# Mutating a minibinder against a DUF3887 protein

The surface covered by the binder was mostly β-strand, with exposed leucine, valine and phenylalanine side chains set among polar ones. It belonged to the target, a DUF3887 domain-containing protein from Deinococcus puniceus. All structures and binding effects here were computed, not measured, and may be mistaken.

Target sequence: MNTHTPQQAVTEFLTLWQAGAYNEMARLLPKQGTPLKKQPVGKVRQTYRVRTLQTFVVLAAADTDPAAANVDVQLVYAEAGELHFKRWRFRMVHFGKGEQPVPRNRAQGRWKPQATYLLPDPPALRA

Starting 67-residue binder: QEEEEEESSLTRSGLKKLIKKYLKKVKSPKNRKLLRQARRYLDNNTNPDNDILRLILALIKVLKKKD

In silico complex, binder last:
């Protein structure tokens, strides 16, 4: 049985972004909408496809509850021909059947990025 | 061995020297622009931590490889 970690899930997601594999990225996101649960193609288009991810570093993970963790990352991406050095926080949720959060010790769950947040840059990163 | 050499120069000044070296070799205007922006980032970030230094090293390698 493979134990899926929030760090591993973020690495998988960012690797797909770096490769420009946007359809595969959408499959790793939680489905949204009721009654038709849809892949969030709009979020991929609006957040990820507009940027070319050059490289990344997964920084730290912190558990926030039995079914959720924050994973911080450092990104370098190009947008409109300009480099951006950003820190993002992925709120990762361990989803079981029917997209319901389940504790991380449940073998059938998978970690998916539920939300992303822009973190403040350290003062040395702000010129 | 190449990886060891690049890690031994993993400092702000070492990465600026590496960018200078690759600006002589990289031909693509797009990639040259991104290398100059990485240099500008190092000019503006006086005390980058090791994660940022590794990130910039990885960026430089990606831009050289694409050229």
């Amino acid at each position: 049985m493979n134990t899926h970690t929030p760090q591993q899930a973020v690495t998988e997601f960012l690797t797909l972004w770096q490769a420009g594999a946007y359809n595969e990225m959408a499959r790793l996101l939680p489905k949204q909408g009721t009654p038709l649960k849809k892949q969030p193609v709009g979020k991929v288009r609006q957040t990820y496809r507009v940027r070319t991810l050059q490289t990344f570093v997964v920084l730290a993970a912190a558990d926030t509850d039995p079914a959720a963790a924050n994973v911080d990352v450092q990104l370098v991406y190009a947008e409109a021909g300009e480099l951006h050095f950003k820190r993002w926080r992925f709120r990762m949720v361990h989803f079981g059947k029917g997209e319901q959060p389940v504790p991380r010790n449940r073998a059938q769950g998978r970690w998916k990025p539920q939300a992303t947040y822009l973190l403040p840059d350290p003062p040395a990163l702000r010129a | 061995q190449e990886e060891e050499e690049e890690e031994s120069s993993l400092t702000r000044s070492g990465l600026k020297k590496l960018i200078k070296k690759y600006l002589k070799k990289v031909k693509s205007p797009k990639n040259r622009k991104l290398l100059r922006q990485a240099r500008r980032y190092l000019d503006n970030n006086t005390n980058p931590d090791n994660d940022i230094l590794r990130l910039i090293l990885a960026l430089i390698k990606v831009l050289k490889k694409k050229d």

The binder's helix 3 lay along the target's Gly81 to Phe85, while helix 4 crossed the strands carrying Gln54 to Val57 and Gln74 to Val76. Every mutation was made in the binder, and each mutant was compared with its parent, the best design up to that point.

## N44Y, L55Q, A58E and L63M

The binder's Leu55 sat against the target's Thr55, Phe56, Val57, Gln74, Val76 and Phe85, and Ala58 rested on Thr55. Asn44 and Leu63 only grazed the target's Ala124 and Gln54, respectively. Predicted affinity fell, and the complex could not be modelled reliably. Polar side chains at 55 and 58 may have been costly to bury, but no single mutation could be blamed.

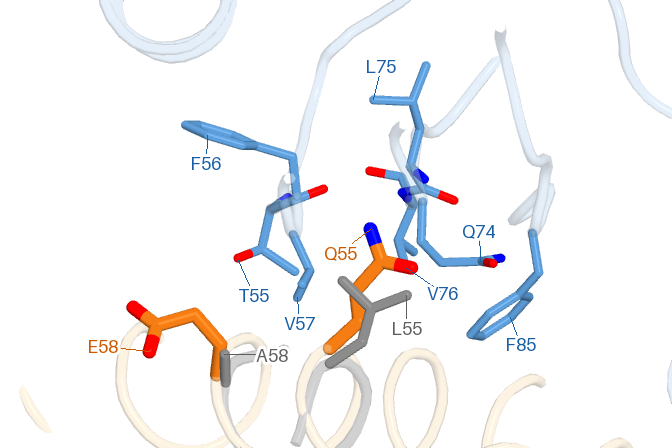
L55Q and A58E by the target's Thr55, Val57 and Phe85, with old side chains gray, new ones orange and target residues blue. In every panel, a dashed line is a polar contact in that particular model; only those that persist from model to model count as bonds in the text.

## L34S

Leu34, in helix 3, leaned on the target's Leu83. The serine mutant performed about as well as its parent in silico and was not kept. The binder shifted, letting Ser34 meet the target's His84 and hydrogen-bond to the backbone of Leu83 and Phe85, while Lys33 and Gln37 lost their bonds to Glu82. New polar contacts probably offset the losses.

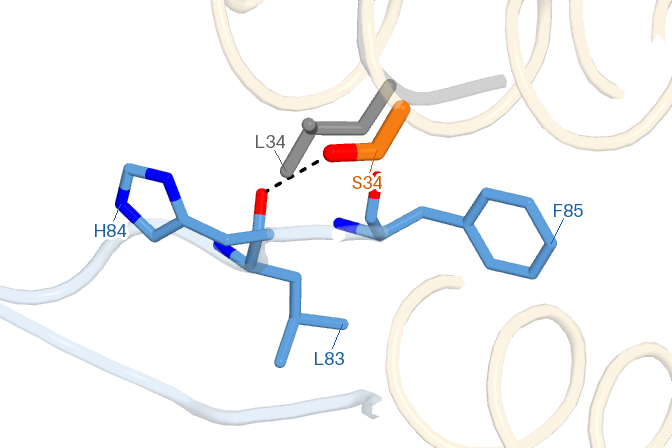
L34S with the target's Leu83, His84 and Phe85.

## L59E

The binder's Leu59 contacted the target's Gln54 and Val76. Glutamate left predicted affinity essentially unchanged, so leucine stayed. The binder docked differently, with Glu59 against the target's Leu83, so this was weak evidence that the original site could accept a charge.

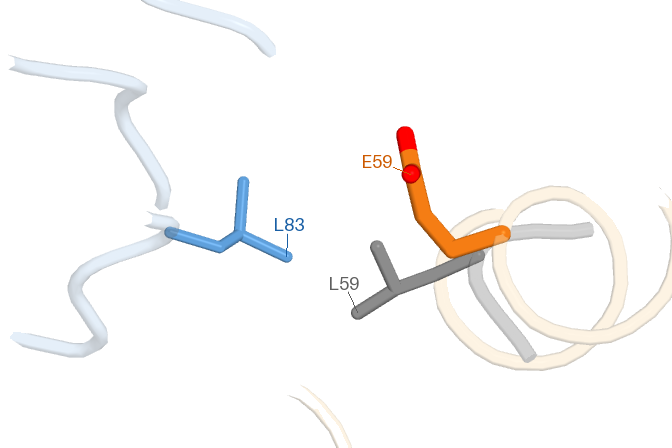
L59E beside the target's Leu83.

## Q37M, A38V and L59H

Gln37 hydrogen-bonded to the target's Glu82 and the backbone of Gly81 and Leu83. Ala38 brushed Leu83, and the binder's Leu59 lay on Gln54 and Val76. The predicted effect was neutral, and the parent stood.

Met37 and Val38 both settled against the target's Leu83, and His59 hydrogen-bonded to Gln54. These gains may have balanced the loss of Gln37's bonds, Lys33's salt bridge to Glu82 and Lys66's bond to Gln54.

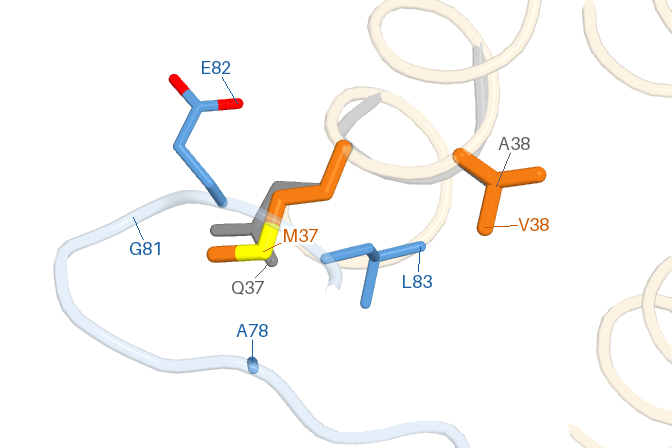
Q37M and A38V near the target's Gly81, Glu82 and Leu83.

## Q37L, T46D and V62F

This mutant replaced Gln37, with its hydrogen bonds to the target's Gly81, Glu82 and Leu83, along with Thr46, a loop residue without a lasting contact, and Val62, which skimmed Gln54. It underperformed in silico and gave no dependable binding geometry. Leucine cannot make the amide's bonds, and phenylalanine may have crowded the interface, but neither explanation was tested separately.

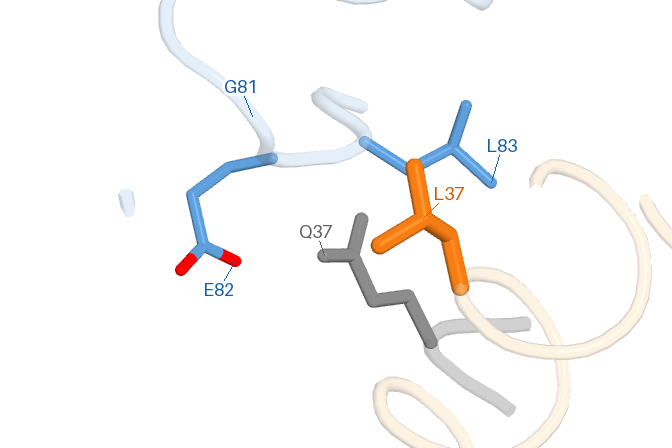
Q37L by the target's Gly81, Glu82 and Leu83.

## Y41L, I52L and L55Y

Tyr41 lay against the target's Phe85, Ile52 touched Leu125, and the binder's Leu55 covered the strands around Val57 and Val76. Together the mutations were predicted to impair binding, and the binder's placement became uncertain. Removing an aromatic partner from Phe85 or forcing a large ring into position 55 could each have contributed.

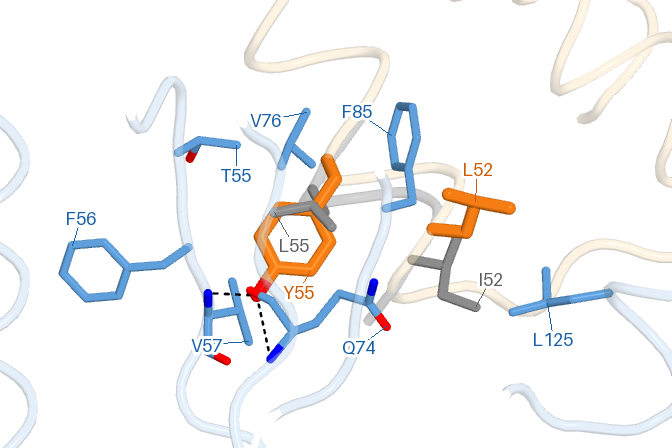
L55Y and I52L among the target's Val57, Val76, Phe85 and Leu125.

## I52L

Here Ile52, the helix 4 residue touching the target's Leu125, was mutated alone. Predicted affinity rose sharply, and this mutant became the parent. Leu52 made only glancing contact with the target's Gln74 and Phe85, too little to explain the gain. Leucine suits a helix better than β-branched isoleucine, which may have helped. The previous mutant's decline therefore probably involved Y41L or L55Y.

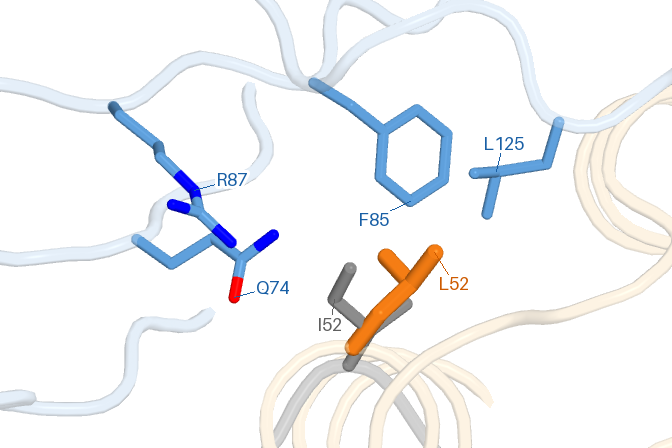
I52L with the target's Gln74, Phe85, Arg87 and Leu125.

## N44T, D49M and L55I

In the new parent, Asn44 grazed the target's Arg126, Asp49 had no regular partner, and Leu55 still spanned the strands. The predicted effect of mutating all three was negative. Ile55 reached the same target residues as leucine, though the binder moved, and neither Thr44 nor Met49 engaged the target. The contacts offered no explanation, although β-branching might have strained helix 4.

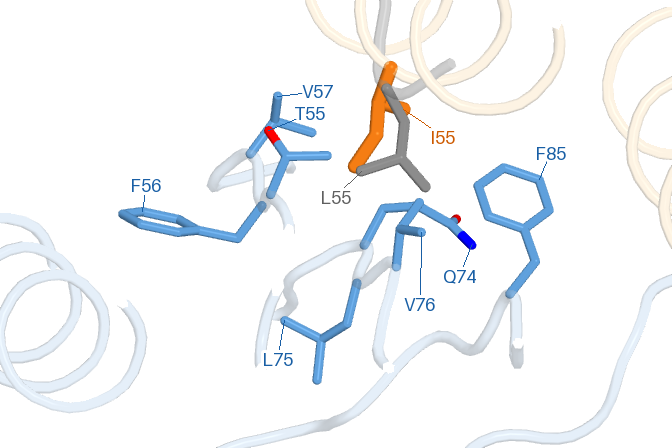
L55I over the target's Thr55, Val57, Val76 and Phe85.

## V62Q

Val62 lightly touched the target's Gln18, Gln54 and Thr55. With glutamine there, predicted affinity dropped. Gln62 hydrogen-bonded to the target's Gln18 and the backbone of Gln54, but the binder's Ile56 lost contact with Phe85. Exposed hydrogen bonds compete with water and perhaps did not repay the lost packing in this parent.

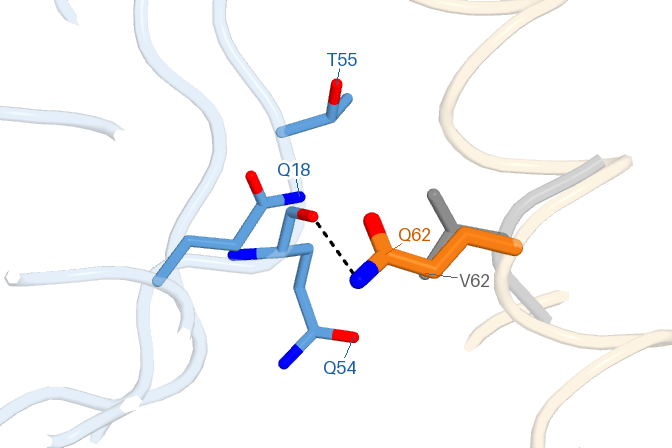
V62Q facing the target's Gln18, Gln54 and Thr55.

## L34F, D49L and L59Q

Leu34 rested on the target's Leu83, the binder's Leu59 met Gln54 and Val76, and Asp49 remained free. This combination underperformed badly in silico, yielding no trustworthy complex. Earlier substitutions at 34 and 59 had been tolerated, so the cause may have been phenylalanine's bulk, leucine in the loop or their combination with Gln59.

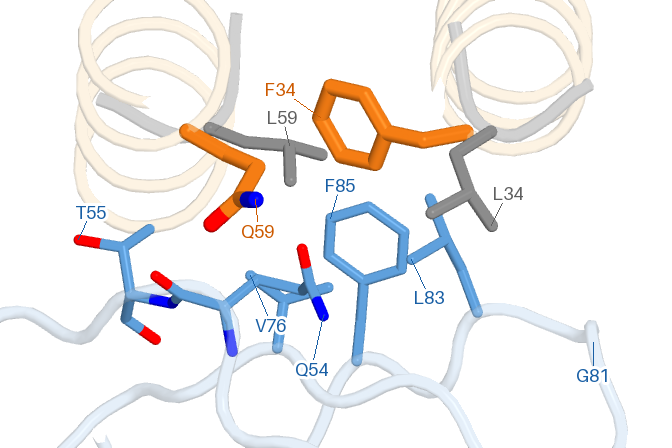
L59Q and L34F near the target's Gln54, Val76 and Leu83.

## L34M, T46P, V62Q and K66R

Leu34 contacted the target's Leu83, Thr46 had no persistent partner, Val62 lay loosely by Gln54, and Lys66 hydrogen-bonded to Gln54. The set was predicted to improve binding, and all four mutations were carried forward.

Met34 reached both Leu83 and Gln54 on the target. Gln62 bonded to the backbone of Gln54, and Arg66 to its backbone and side chain. Arg40 replaced Lys33 in the salt bridge to the target's Glu82, and Lys33 bonded to the Gly81 backbone. Pro46 stayed off the interface but may have stiffened its loop. Since V62Q alone had lowered predicted affinity, the gain presumably needed one or more of its companions.

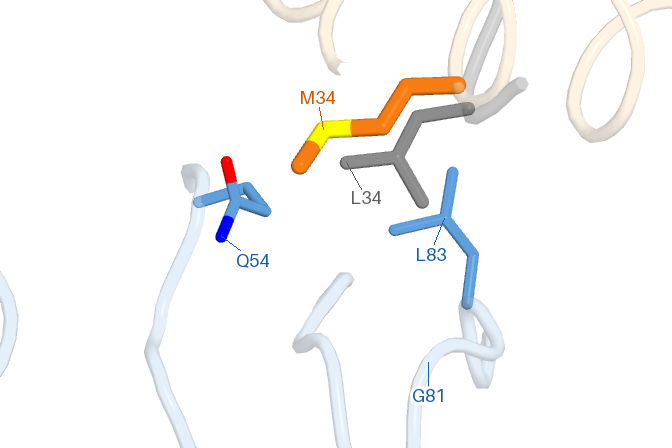
L34M with the target's Gln54, Gly81 and Leu83.

## D49N, D51A and L55R

Asp49 now formed a salt bridge with the target's Arg87, Asp51 touched the target's Leu59, and the binder's Leu55 lay across the strands. Predicted affinity declined in this mutant. The binder shifted, Asn49 lost the salt bridge, and Ala51 met the target's Val57. Arg55 hydrogen-bonded to the target's Thr55 but no longer reached Gln74 or Val76. Losing an ion pair and putting charge on a largely nonpolar patch were both plausible costs.

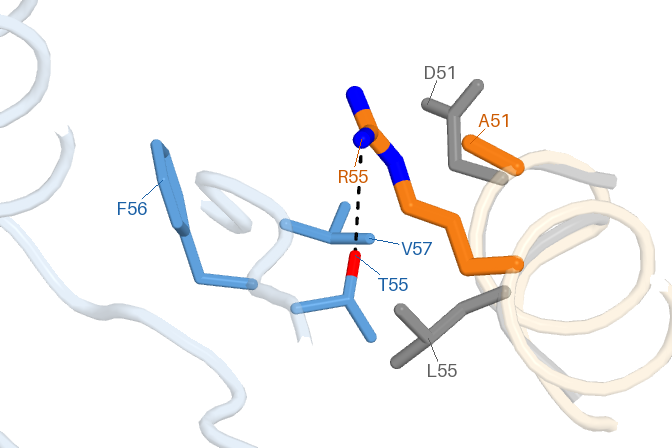
L55R and D51A by the target's Thr55, Phe56 and Val57.

## Q37M

Gln37 was hydrogen-bonded to the backbone of the target's Gly81 and Leu83. Substituting methionine alone had a strongly negative predicted effect. Met37 occupied the same site without those bonds, and Lys33 also lost its bond to Gly81. The amide probably anchored helix 3 in this parent. When Q37M was tolerated earlier, A38V, L59H or the different background may have compensated.

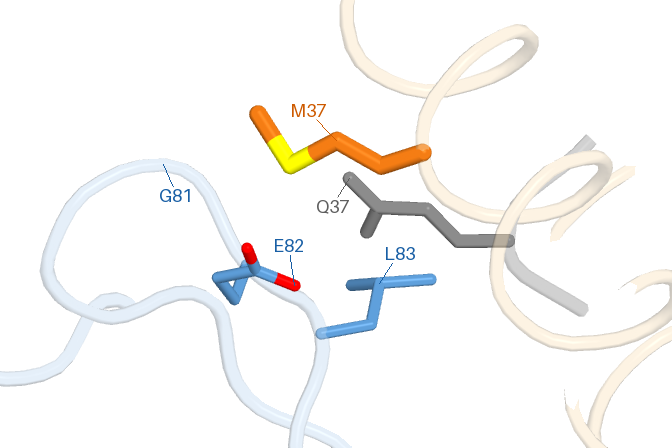
Q37M against the target's Gly81, Glu82 and Leu83.

## S13P, A38V and L55A

Ser13, in helix 2, made no consistent contact, Ala38 brushed the target's Leu83 and Phe85, and the binder's Leu55 touched Thr55 to Val57 and Gln74 to Val76. The mutant outperformed its parent in silico and replaced it.

Pro13 stayed clear of the target, Val38 remained a light contact, and Ala55 touched only Gln74. The binder's Gln62 moved its hydrogen bond to the target's Thr55. Alanine favors helices and may have let helix 4 seat more comfortably, but the contacts did not explain the gain, and no mutation was isolated.

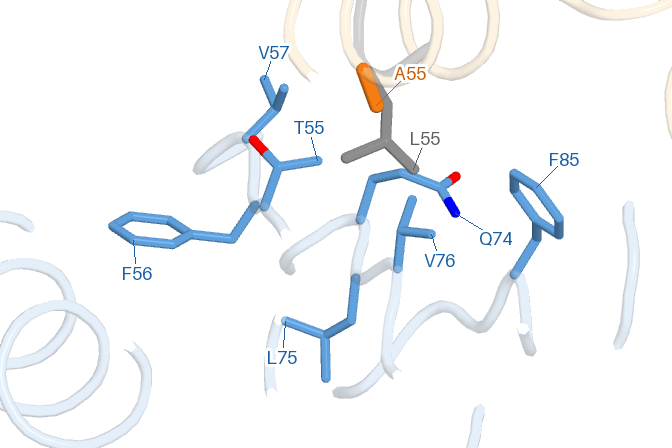
L55A above the target's Thr55, Val57, Gln74 and Val76.

## P46E, L52E and Q62N

By this stage Leu52 sat against the target's Phe85, Gln62 hydrogen-bonded to Thr55, and Pro46 still had no partner. Predicted affinity fell steeply with these mutations. Glu52 merely skirted the target's Gln74 and Arg87, the shorter Asn62 lost the Thr55 bond, and Arg66 let go of the Gln54 backbone. Lost nonpolar contact and reduced reach probably both mattered.

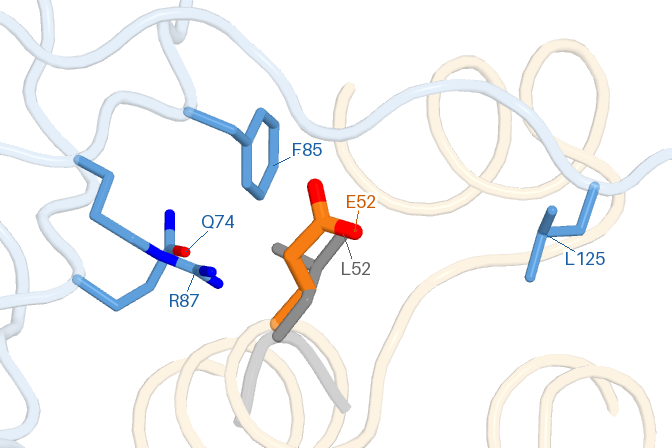
L52E near the target's Gln74, Phe85 and Arg87.

## Q1M

Gln1, at the binder's N-terminus, had no stable contact with the target. Methionine made no appreciable difference to predicted affinity and was not retained. It found no partner either. Arg40's salt bridge to the target's Glu82 disappeared, suggesting that this pair contributed little.

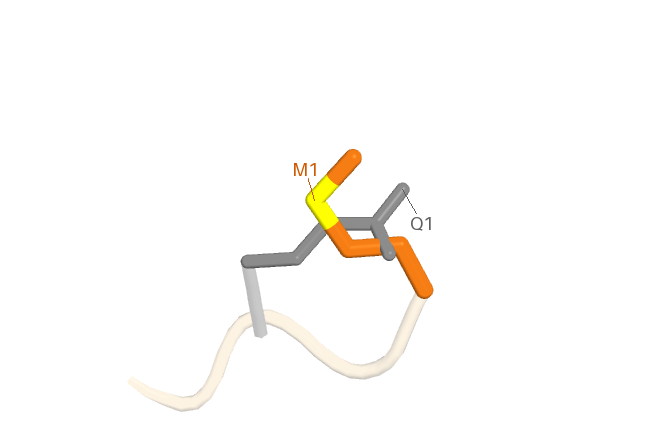
Q1M, with no target residue close enough to be drawn.

## The final design and what the target favors

The best design was the S13P, A38V and L55A mutant, which also carried L34M, T46P, I52L, V62Q and K66R. It far outperformed the starting binder in silico, and its interface was modelled with confidence.

Final sequence: QEEEEEESSLTRPGLKKLIKKYLKKVKSPKNRKMLRQVRRYLDNNPNPDNDLLRAILALIKQLKKRD

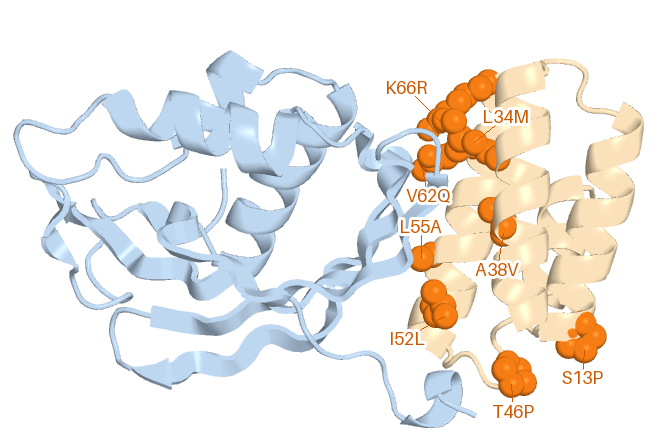
The final complex, with the target pale blue, the binder pale orange and side chains that differ from the start as orange spheres.

The predictions favored nonpolar cover for the target's strands, supplied by the binder's Tyr41, Leu52 and Ile56 on Phe85, Met34 on Leu83, and Leu59 on Val76. Around these they favored polar side chains able to reach a partner: Gln37 to the target's Gly81 and Leu83 backbone, Asp49 to Arg87, Gln62 to Thr55, and Arg66 to Gln54. Single mutations gave the firmest support to Leu52 and Gln37, whereas Gln62 was favored only alongside other changes.

At binder position 55, alanine or leucine sufficed, while every mutant with glutamine, tyrosine, isoleucine or arginine there underperformed in silico, always with other mutations present. The predictions also argued against a nonpolar residue at 37 in the later parent and, less directly, against a charge at 52. Additional contacts alone were a poor guide to predicted affinity.